Tuning a nanobody against a DPF motif protein

The target is cysteine-rich DPF motif domain-containing protein 1 from Apocrita: MENNKDDKRDVGGNFECSSCKLYEKFDYKGTKPPFARNILFLEDCYVMKDPFSLPNRGEVLVIGGDCSICNKQICSNCSIFYAKRFCNECLTNNVDKFPVQLITKIINTN

The starting binder is a nanobody, numbered sequentially along its chain: QVQLQESGGGLVQAGGSLRLTCALSERPNSRYEVGWFRQPPGKEREFVASLNWVSLDTHYTDSVKGRFTISRDNAENTLYLQMNSLKTEDTAVYYCAAKKIVTDDPNYAKVYWGQGTQVTVSS

In silico complex, binder last:
């Protein structure tokens, strides 16, 4: 029996990227969206149904996640997944903990 | 960030034709699926047609098959929707959209939307 403590992960909402201000409605936040075929994410993701998905295919899009350090919402384009998700600010504040190629990539894409 | 600009909407009699145009602000590649959606009055936005930019694989919603044709001009970064045999039920705001895969995982993509262009089909 599901109780009322799980409603955050099962309900949609509004996503806003803290960096680029990308605004999207998401359909689910969590690791296993109920409307998707056998997907299990490595982290909680903000997920929307793929508007390009053909009928009955149940495809999804990952909009982004939360930064593992500052916990701000950050879209996939404004973050890097390196075992966990990190925003650009937290990466640059912790450069010694990441490969130089990742730090350079963030600088060049911004 | 991809910007999309629609044009070509307007008022047309049933049975007529319109060609919608969507200009994309960057050159698409194999990571792009592009398409047209529409929002009829008082209804949710619905899928109309899509095109993979490189493979040219296309898909259409059943209600437009045989009447609408999606195509693109790679040199002009432009997507088209040719709408023939228009019906009053085709009245809607039409949106161009691009799904850009931003990582190597196809589930990690962004969808960019245009502002929409009104199509009104009168009887």
């Amino acid at each position: 029996m599901e109780n009322n403590k799980d409603d955050k992960r099962d309900v949609g909402g509004n996503f806003e990227c803290s960096s680029c201000k990308l605004y999207e409605k998401f359909d689910y936040k969590g690791t296993k969206p109920p409307f998707a075929r056998n997907i299990l994410f490595l982290e909680d993701c903000y997920v929307m149904k793929d508007p390009f998905s053909l009928p009955n295919r149940g495809e999804v899009l990952v909009i982004g996640g939360d930064c593992s350090i500052c916990n701000k919402q950050i879209c996939s384009n404004c973050s890097i997944f390196y075992a966990k998700r990190f925003c650009n600010e937290c990466l640059t504040n912790n450069v010694d903990k990441f490969p130089v190629q990742l730090i350079t990539k963030i600088i060049n894409t911004n | 960030q991809v910007q999309l600009q629609e044009s070509g909407g307007g008022l047309v009699q049933a049975g007529g034709s319109l060609r919608l145009t969507c200009a994309l602000s960057e050159r698409p590649n194999s990571r792009y699926e592009v398409g047209w959606f529409r929002q009829p009055p008082g209804k949710e936005r619905e899928f109309v047609a899509s095109l993979n930019w490189v493979s040219l694989d296309t898909h259409y919603t059943d209600s437009v098959k045989g009447r609408f044709t999606i195509s693109r001009d790679n040199a002009e970064n432009t997507l088209y929707l040719q709408m023939n045999s228009l019906k009053t039920e085709d009245t809607a705001v039409y949106y161009c959209a691009a799904k850009k895969i931003v990582t190597d995982d196809p589930n990690y993509a962004k969808v960019y939307w245009g502002q929409g262009t009104q199509v009104t089909v009168s009887s």

All structures and binding outcomes here are computed predictions, not measurements.

Is K99R likely to make the binder stickier? Lys99, in CDR3, forms a salt bridge with the target's Asp50 and rests against Phe52 and Leu61. No, likely less sticky. The variant has no reliable pose, so the starting design remains the template, the best design so far. Arginine keeps the charge, but its broader tip may not fit here.

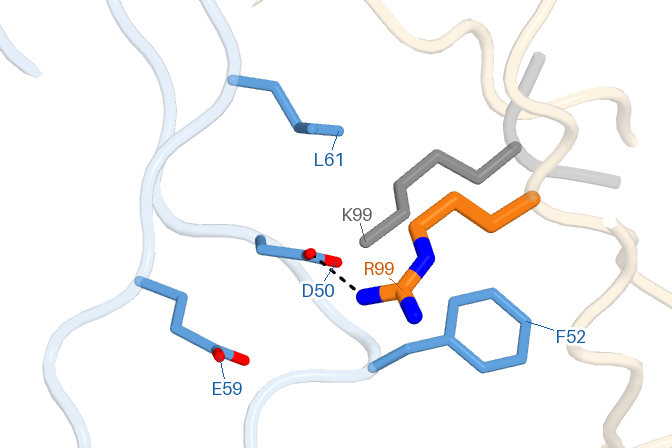
K99R near the target's Asp50, Phe52 and Leu61, with the old side chain gray, the new one orange and target residues blue. Only one of the repeated predictions is pictured each time, with dashes for its possible hydrogen bonds; the description keeps to bonds found in a majority of the models.

Do E33K, K99E and V102I together affect binding? Glu33 in CDR1 lies against the target's Phe52, Lys99 pairs with Asp50, and Val102 in CDR3 grazes Ser76 and Asn77. They seem to: predicted binding weakens, and no convincing pose emerges. Glu99 would put like charges together at Asp50, a plausible cause, though the other mutations may contribute.

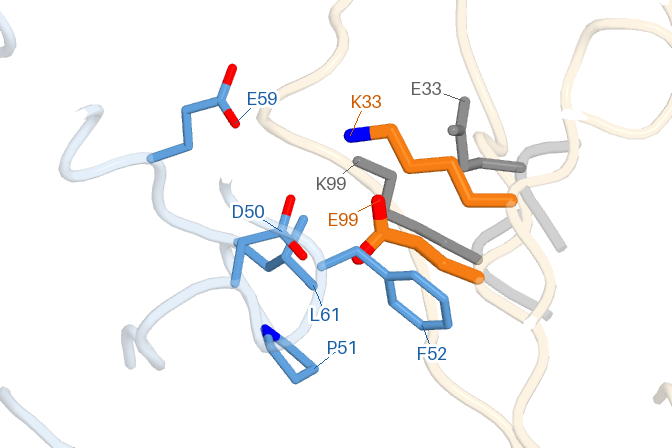
K99E and E33K near the target's Asp50, Pro51, Phe52 and Leu61.

True or false: would G35N with K110Y boost affinity? Gly35 in CDR1 only brushes the target's Phe52, while Lys110 in CDR3 leans on Leu22. False; predicted affinity stays about level, and neither mutation is kept. Asn35 meets Phe52, and Tyr110 spreads over Leu22, Ile63, Cys75 and Asn77, hydrogen bonding to the backbone of Ser76 and Asn77. The binder's Ser50 loses Phe52, which may offset those gains.

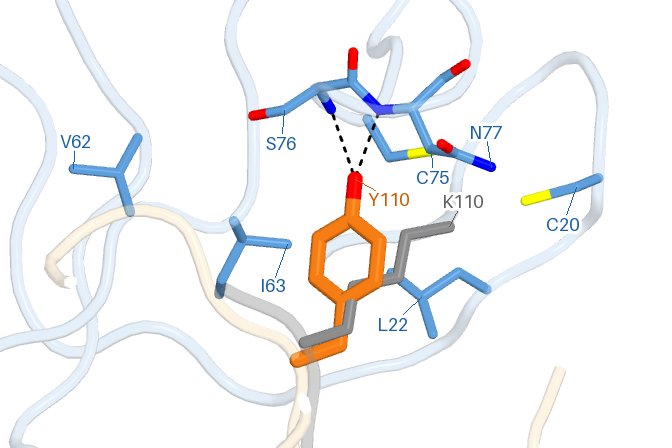
K110Y near the target's Leu22, Ile63, Cys75, Ser76 and Asn77.

How do D105K and V111I, both in CDR3, alter the interaction? Asp105 has no lasting contact, and Val111 sits on the target's Pro51. The predicted interaction is enhanced, and this variant becomes the template. Lys105 also stays clear of the target, but Ile111 reaches Phe52 and Leu61 as well as Pro51. Better filling of this hydrophobic patch is a likely explanation, although the mutations are not tested separately.

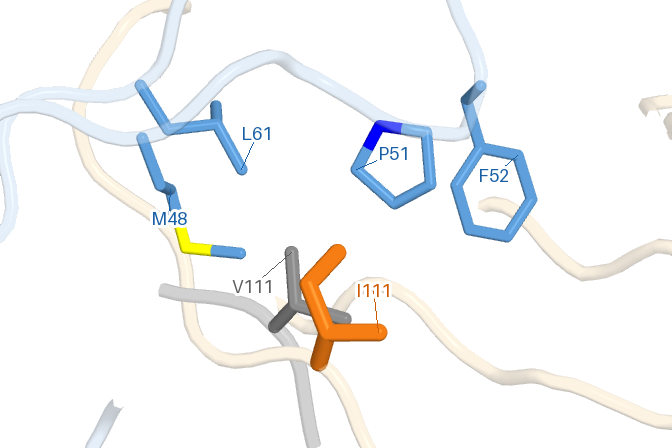
V111I near the target's Met48, Pro51, Phe52 and Leu61.

What does Y108T do to affinity? In the template, CDR3's Tyr108 rests on the target's Ser76. It leaves predicted affinity about where it was, and tyrosine stays. The smaller Thr108 just skims Val62 and Ser76, suggesting that the ring contributes little in this pose.

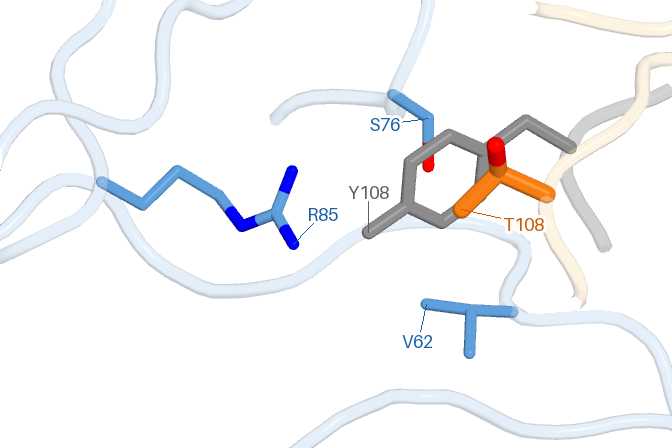
Y108T near the target's Val62, Ser76 and Arg85.

Would G35L with K99R make binding worse or better? Gly35 is at the edge of the target's Phe52, and Lys99 touches that ring while pairing with Asp50. Much worse, by prediction, with no dependable pose. K99R is already unfavorable alone, and leucine may add crowding around Phe52.

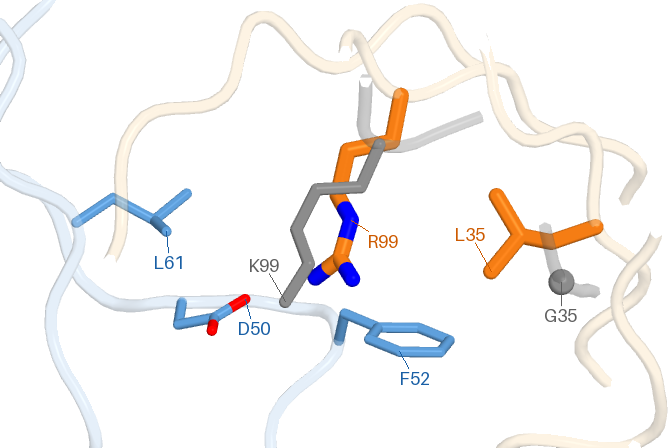
K99R and G35L near the target's Asp50, Phe52 and Leu61.

Is P106R likely to make the binder stickier? Pro106 in CDR3 has no consistent contact with the target. No, likely unchanged, so the template stands. Arg106 finds no partner either, which may be why such a different side chain matters so little.

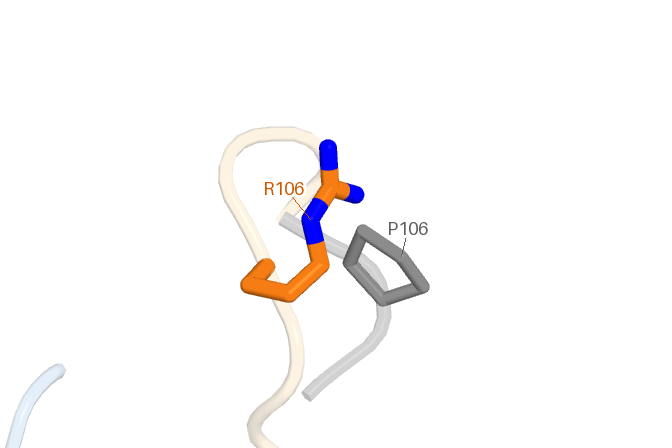
P106R, with no target residue close enough to draw.

Does Y108W affect how the binder holds the target? Tyr108 still lies against the target's Ser76. It seems to: predicted binding improves, and Trp108 joins the template. It keeps Ser76 and extends across Leu22, Glu24, Leu61, Val62 and Ile63. The larger ring probably covers hydrophobic surface that tyrosine and threonine leave open.

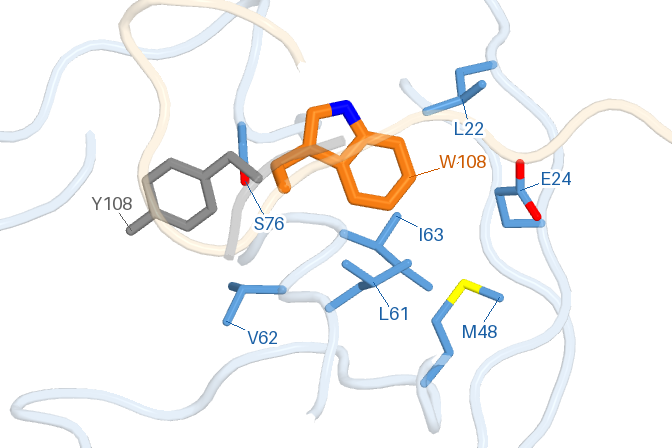
Y108W near the target's Leu22, Glu24, Leu61, Val62, Ile63 and Ser76.

True or false: would K100L with W108Y boost affinity? Lys100 in CDR3 has no regular partner, while Trp108 spans the target's surface from Leu22 to Val62. False; predicted affinity goes down, and the template is unchanged. Leu100 makes no steady contact, Tyr108 reaches only Ser76 and Asn77, and the binder's Lys110 loses a salt bridge with the target's Glu24. Giving up tryptophan's coverage is the likely cost.

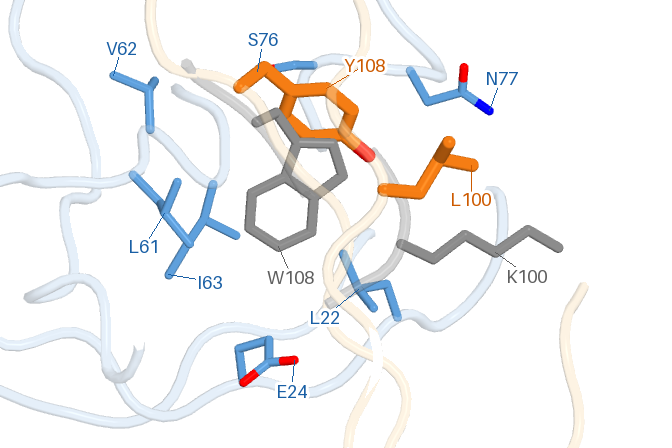
W108Y and K100L near the target's Leu22, Leu61, Val62, Ser76 and Asn77.

How does A109P alter the interaction? Ala109 in CDR3 lightly touches the target's Leu61. The predicted interaction is diminished, so alanine stays. Pro109 sits more firmly on Leu61, but the binder's Lys105 loses hydrogen bonds it makes in this template to the target's backbone at Ser76 and Ser79. Proline's rigid ring may bend the loop unfavorably.

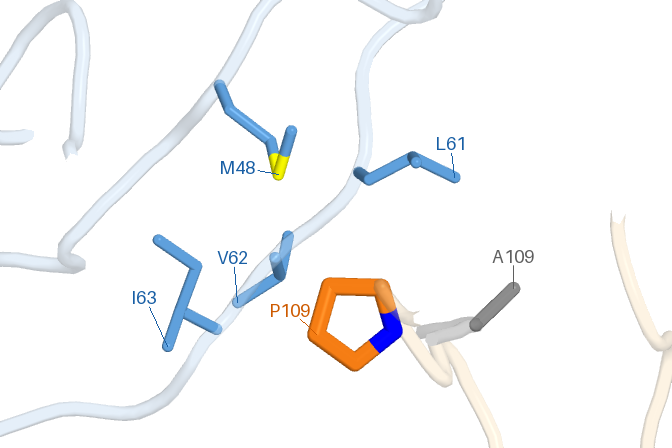
A109P near the target's Met48, Leu61, Val62 and Ile63.

What does K110V do to affinity? Lys110 lies along the target's Leu22 and pairs with Glu24. It raises predicted affinity, giving a new template. The pose shifts as Val110 settles against Leu22, Cys75 and Asn77. The binder's Lys105 lets go, while Lys100 hydrogen bonds to the target's Asn77 and Val102 meets Ser76. A compact hydrophobic side chain seems to seat the loop well enough to outweigh the lost salt bridge.

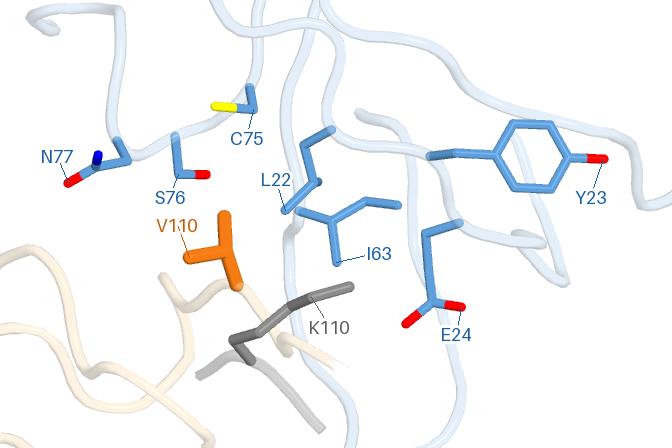
K110V near the target's Leu22, Glu24, Cys75 and Asn77.

Would G35K, K105F and P106A make binding worse or better? Gly35 and Pro106 graze the target's Phe52 and Leu61 respectively, and Lys105 is now free. Far worse, in the prediction. Lys35 presses on Phe52 and hydrogen bonds to its backbone, Phe105 finds Phe81, and Ala106 has no steady contact. The binder's Ser50 and Ala109 lose their hold on Phe52 and Leu61. Crowding a charge against Phe52 could be responsible, but no mutation is isolated.

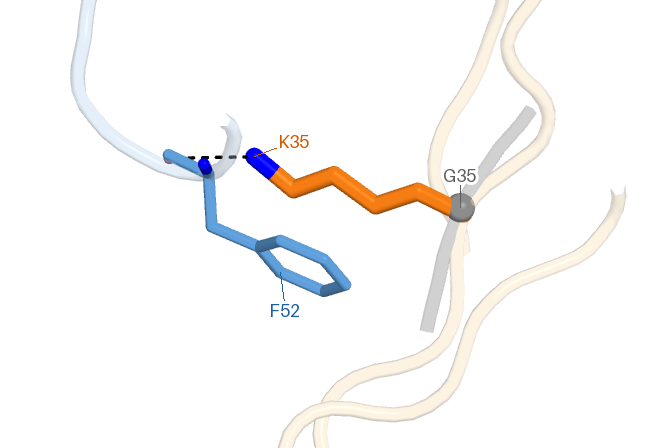
G35K beside the target's Phe52.

Is N107R likely to make the binder stickier? Asn107 in CDR3 forms a backbone-to-backbone hydrogen bond with the target's Val62. No, likely less sticky. Arg107 keeps that bond and adds Leu61, but the pose moves, and the binder's Lys99, Lys100 and Val102 lose contacts with the target's Leu61, Asn77 and Ser76. Making room for the long side chain may unseat the loop, and Asn107 stays.

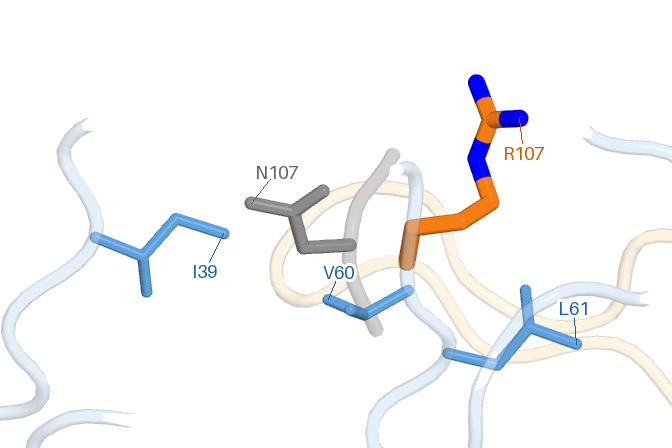
N107R near the target's Ile39, Val60 and Leu61.

Do V34L, S55D and K105D affect binding? Val34 in CDR1 skims the target's Phe52, while Ser55 in CDR2 and Lys105 have no stable contacts. They don't appear to: predicted binding is about the same, and none is kept. Leu34 remains marginal and neither aspartate engages the target, consistent with positions outside the core of the interface.

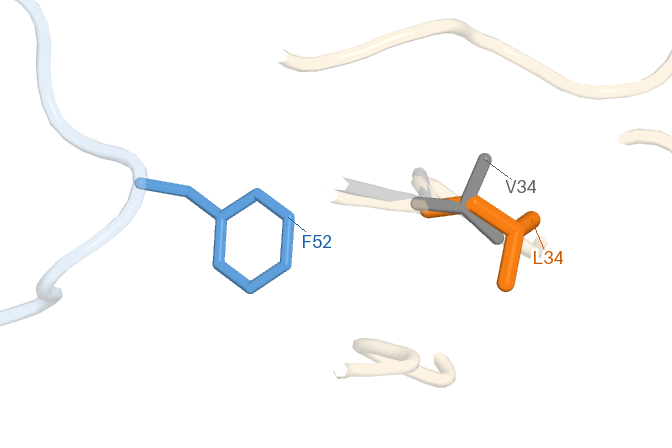
V34L beside the target's Phe52.

True or false: would K100F with N107F boost affinity? Lys100 hydrogen bonds to the target's Asn77, and Asn107 to the backbone of Val62. False; predicted affinity drops sharply. Phe100 loses contact, while Phe107 keeps the backbone bond and lies against Phe41 and Val62. As with Arg107, the pose shifts and the binder's Lys99 and Val102 lose Leu61 and Ser76. Bulk at 107 is again suspect, though K100F may share the blame.

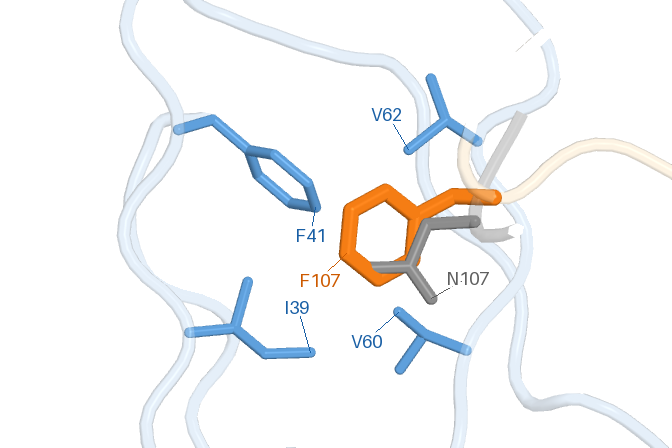
N107F near the target's Ile39, Phe41, Val60 and Val62.

How do K100L, K105N and W108Y alter the interaction? Lys100 bonds to the target's Asn77, Lys105 is unengaged, and Trp108 now lies on Val62, Phe81 and Arg85. The predicted interaction is enhanced, and all three enter the template. Leu100 grazes Asn77, Asn105 stays free, and Tyr108 keeps only Val62, so these contacts do not explain the gain. K100L and W108Y were unfavorable together earlier; the difference may lie in Asn105 or in the pose that came with Val110.

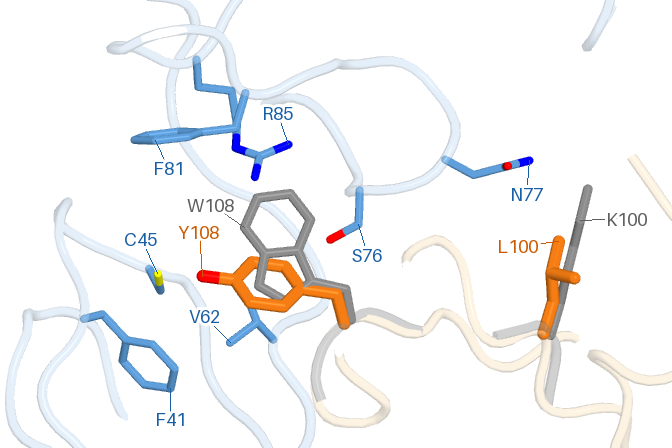
W108Y and K100L near the target's Val62, Asn77, Phe81 and Arg85.

What do S50E, L100Y and Y112L do to affinity? Ser50 in CDR2 touches the target's Phe52, Leu100 grazes Asn77, and Tyr112 in CDR3 rests on Leu22 while hydrogen bonding to Asn77. They reduce predicted affinity and are dropped. Glu50 and Tyr100 keep similar contacts, but Leu112 hardly reaches Leu22 and cannot make the hydrogen bond. The binder's Val110 also loses Cys75 and Asn77, suggesting that Tyr112 helps secure this edge.

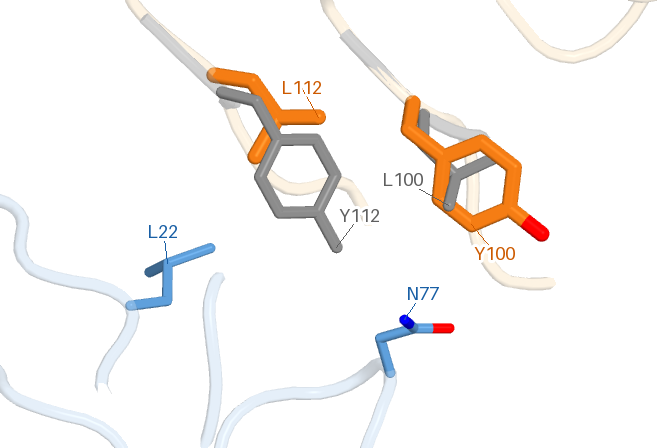
Y112L and L100Y near the target's Leu22 and Asn77.

Would P106L with Y112D make binding worse or better? Pro106 brushes the target's Leu61, and Tyr112 links Leu22 and Asn77. Much worse, by prediction, and no credible pose is found. Aspartate would replace a ring with a charge beside hydrophobic Leu22, and losing proline may loosen the loop. Either could matter.

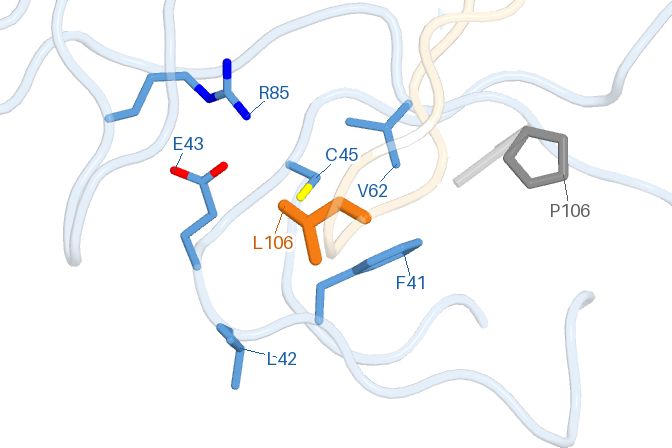
P106L laid onto the template's pose, near the target's Phe41, Val62 and Arg85.

Is A109R likely to make the binder stickier? Ala109 now sits on the target's Leu61 and shares a backbone hydrogen bond with Val62. No, likely far less sticky. Arg109 keeps Leu61 but loses that bond. The binder's Asn107 also loses its bond to the target's Val60 backbone, and Val110 leaves Cys75 and Asn77. The large side chain probably pries the loop away from the target's strand.

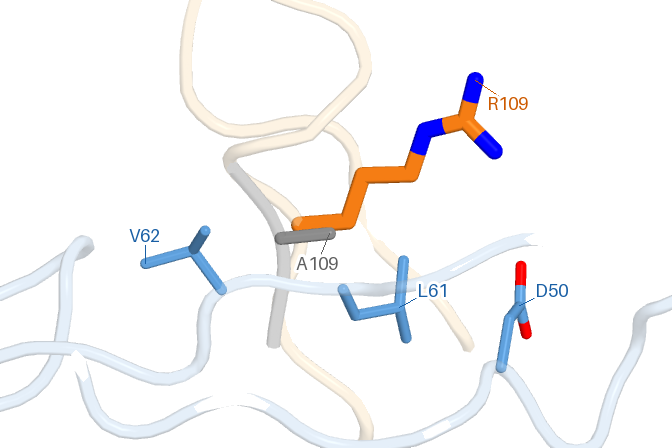
A109R near the target's Asp50, Leu61 and Val62.

The best design is therefore the last template, which differs from the start by K100L, D105N, K110V and V111I. It is predicted to bind far better, with a confidently modelled interface: QVQLQESGGGLVQAGGSLRLTCALSERPNSRYEVGWFRQPPGKEREFVASLNWVSLDTHYTDSVKGRFTISRDNAENTLYLQMNSLKTEDTAVYYCAAKLIVTDNPNYAVIYWGQGTQVTVSS

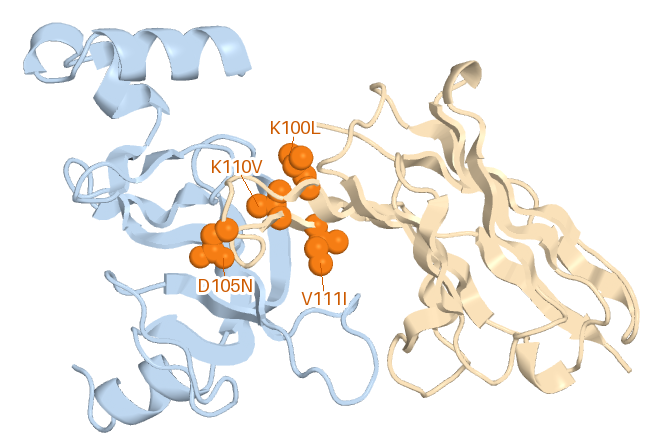
The final complex, with the target pale blue, the binder pale orange and side chains that differ from the start as orange spheres.

The predictions favor a binder that surrounds the target's Pro51 and Phe52 loop. The binder's Glu33, Phe37, Ser50, Ala97, Ile111 and Trp113 line this site, with isoleucine offering hydrophobic reach to Met48 and Leu61. Lys99 supplies the salt bridge to the target's Asp50, and even arginine is a poor substitute. Position 35 is safest small, since variants with leucine or lysine there fare badly, albeit alongside other mutations.

They also favor a CDR3 that lies close along the target's Val60 to Val62 strand, with Asn107 and Ala109 making backbone hydrogen bonds. Avoid bulk at 107, and proline or arginine at 109. Beside the target's Leu22, Cys75 and Asn77, the preference is for compact, hydrophobic Val110 and for Tyr112, which offers both a ring and a hydrogen bond. The best residue at 108 appears to depend on its surroundings, with tryptophan favored in one template and tyrosine present in the best design. Throughout, extra contacts at one position tend not to improve predicted binding when they cost the rest of the loop its fit.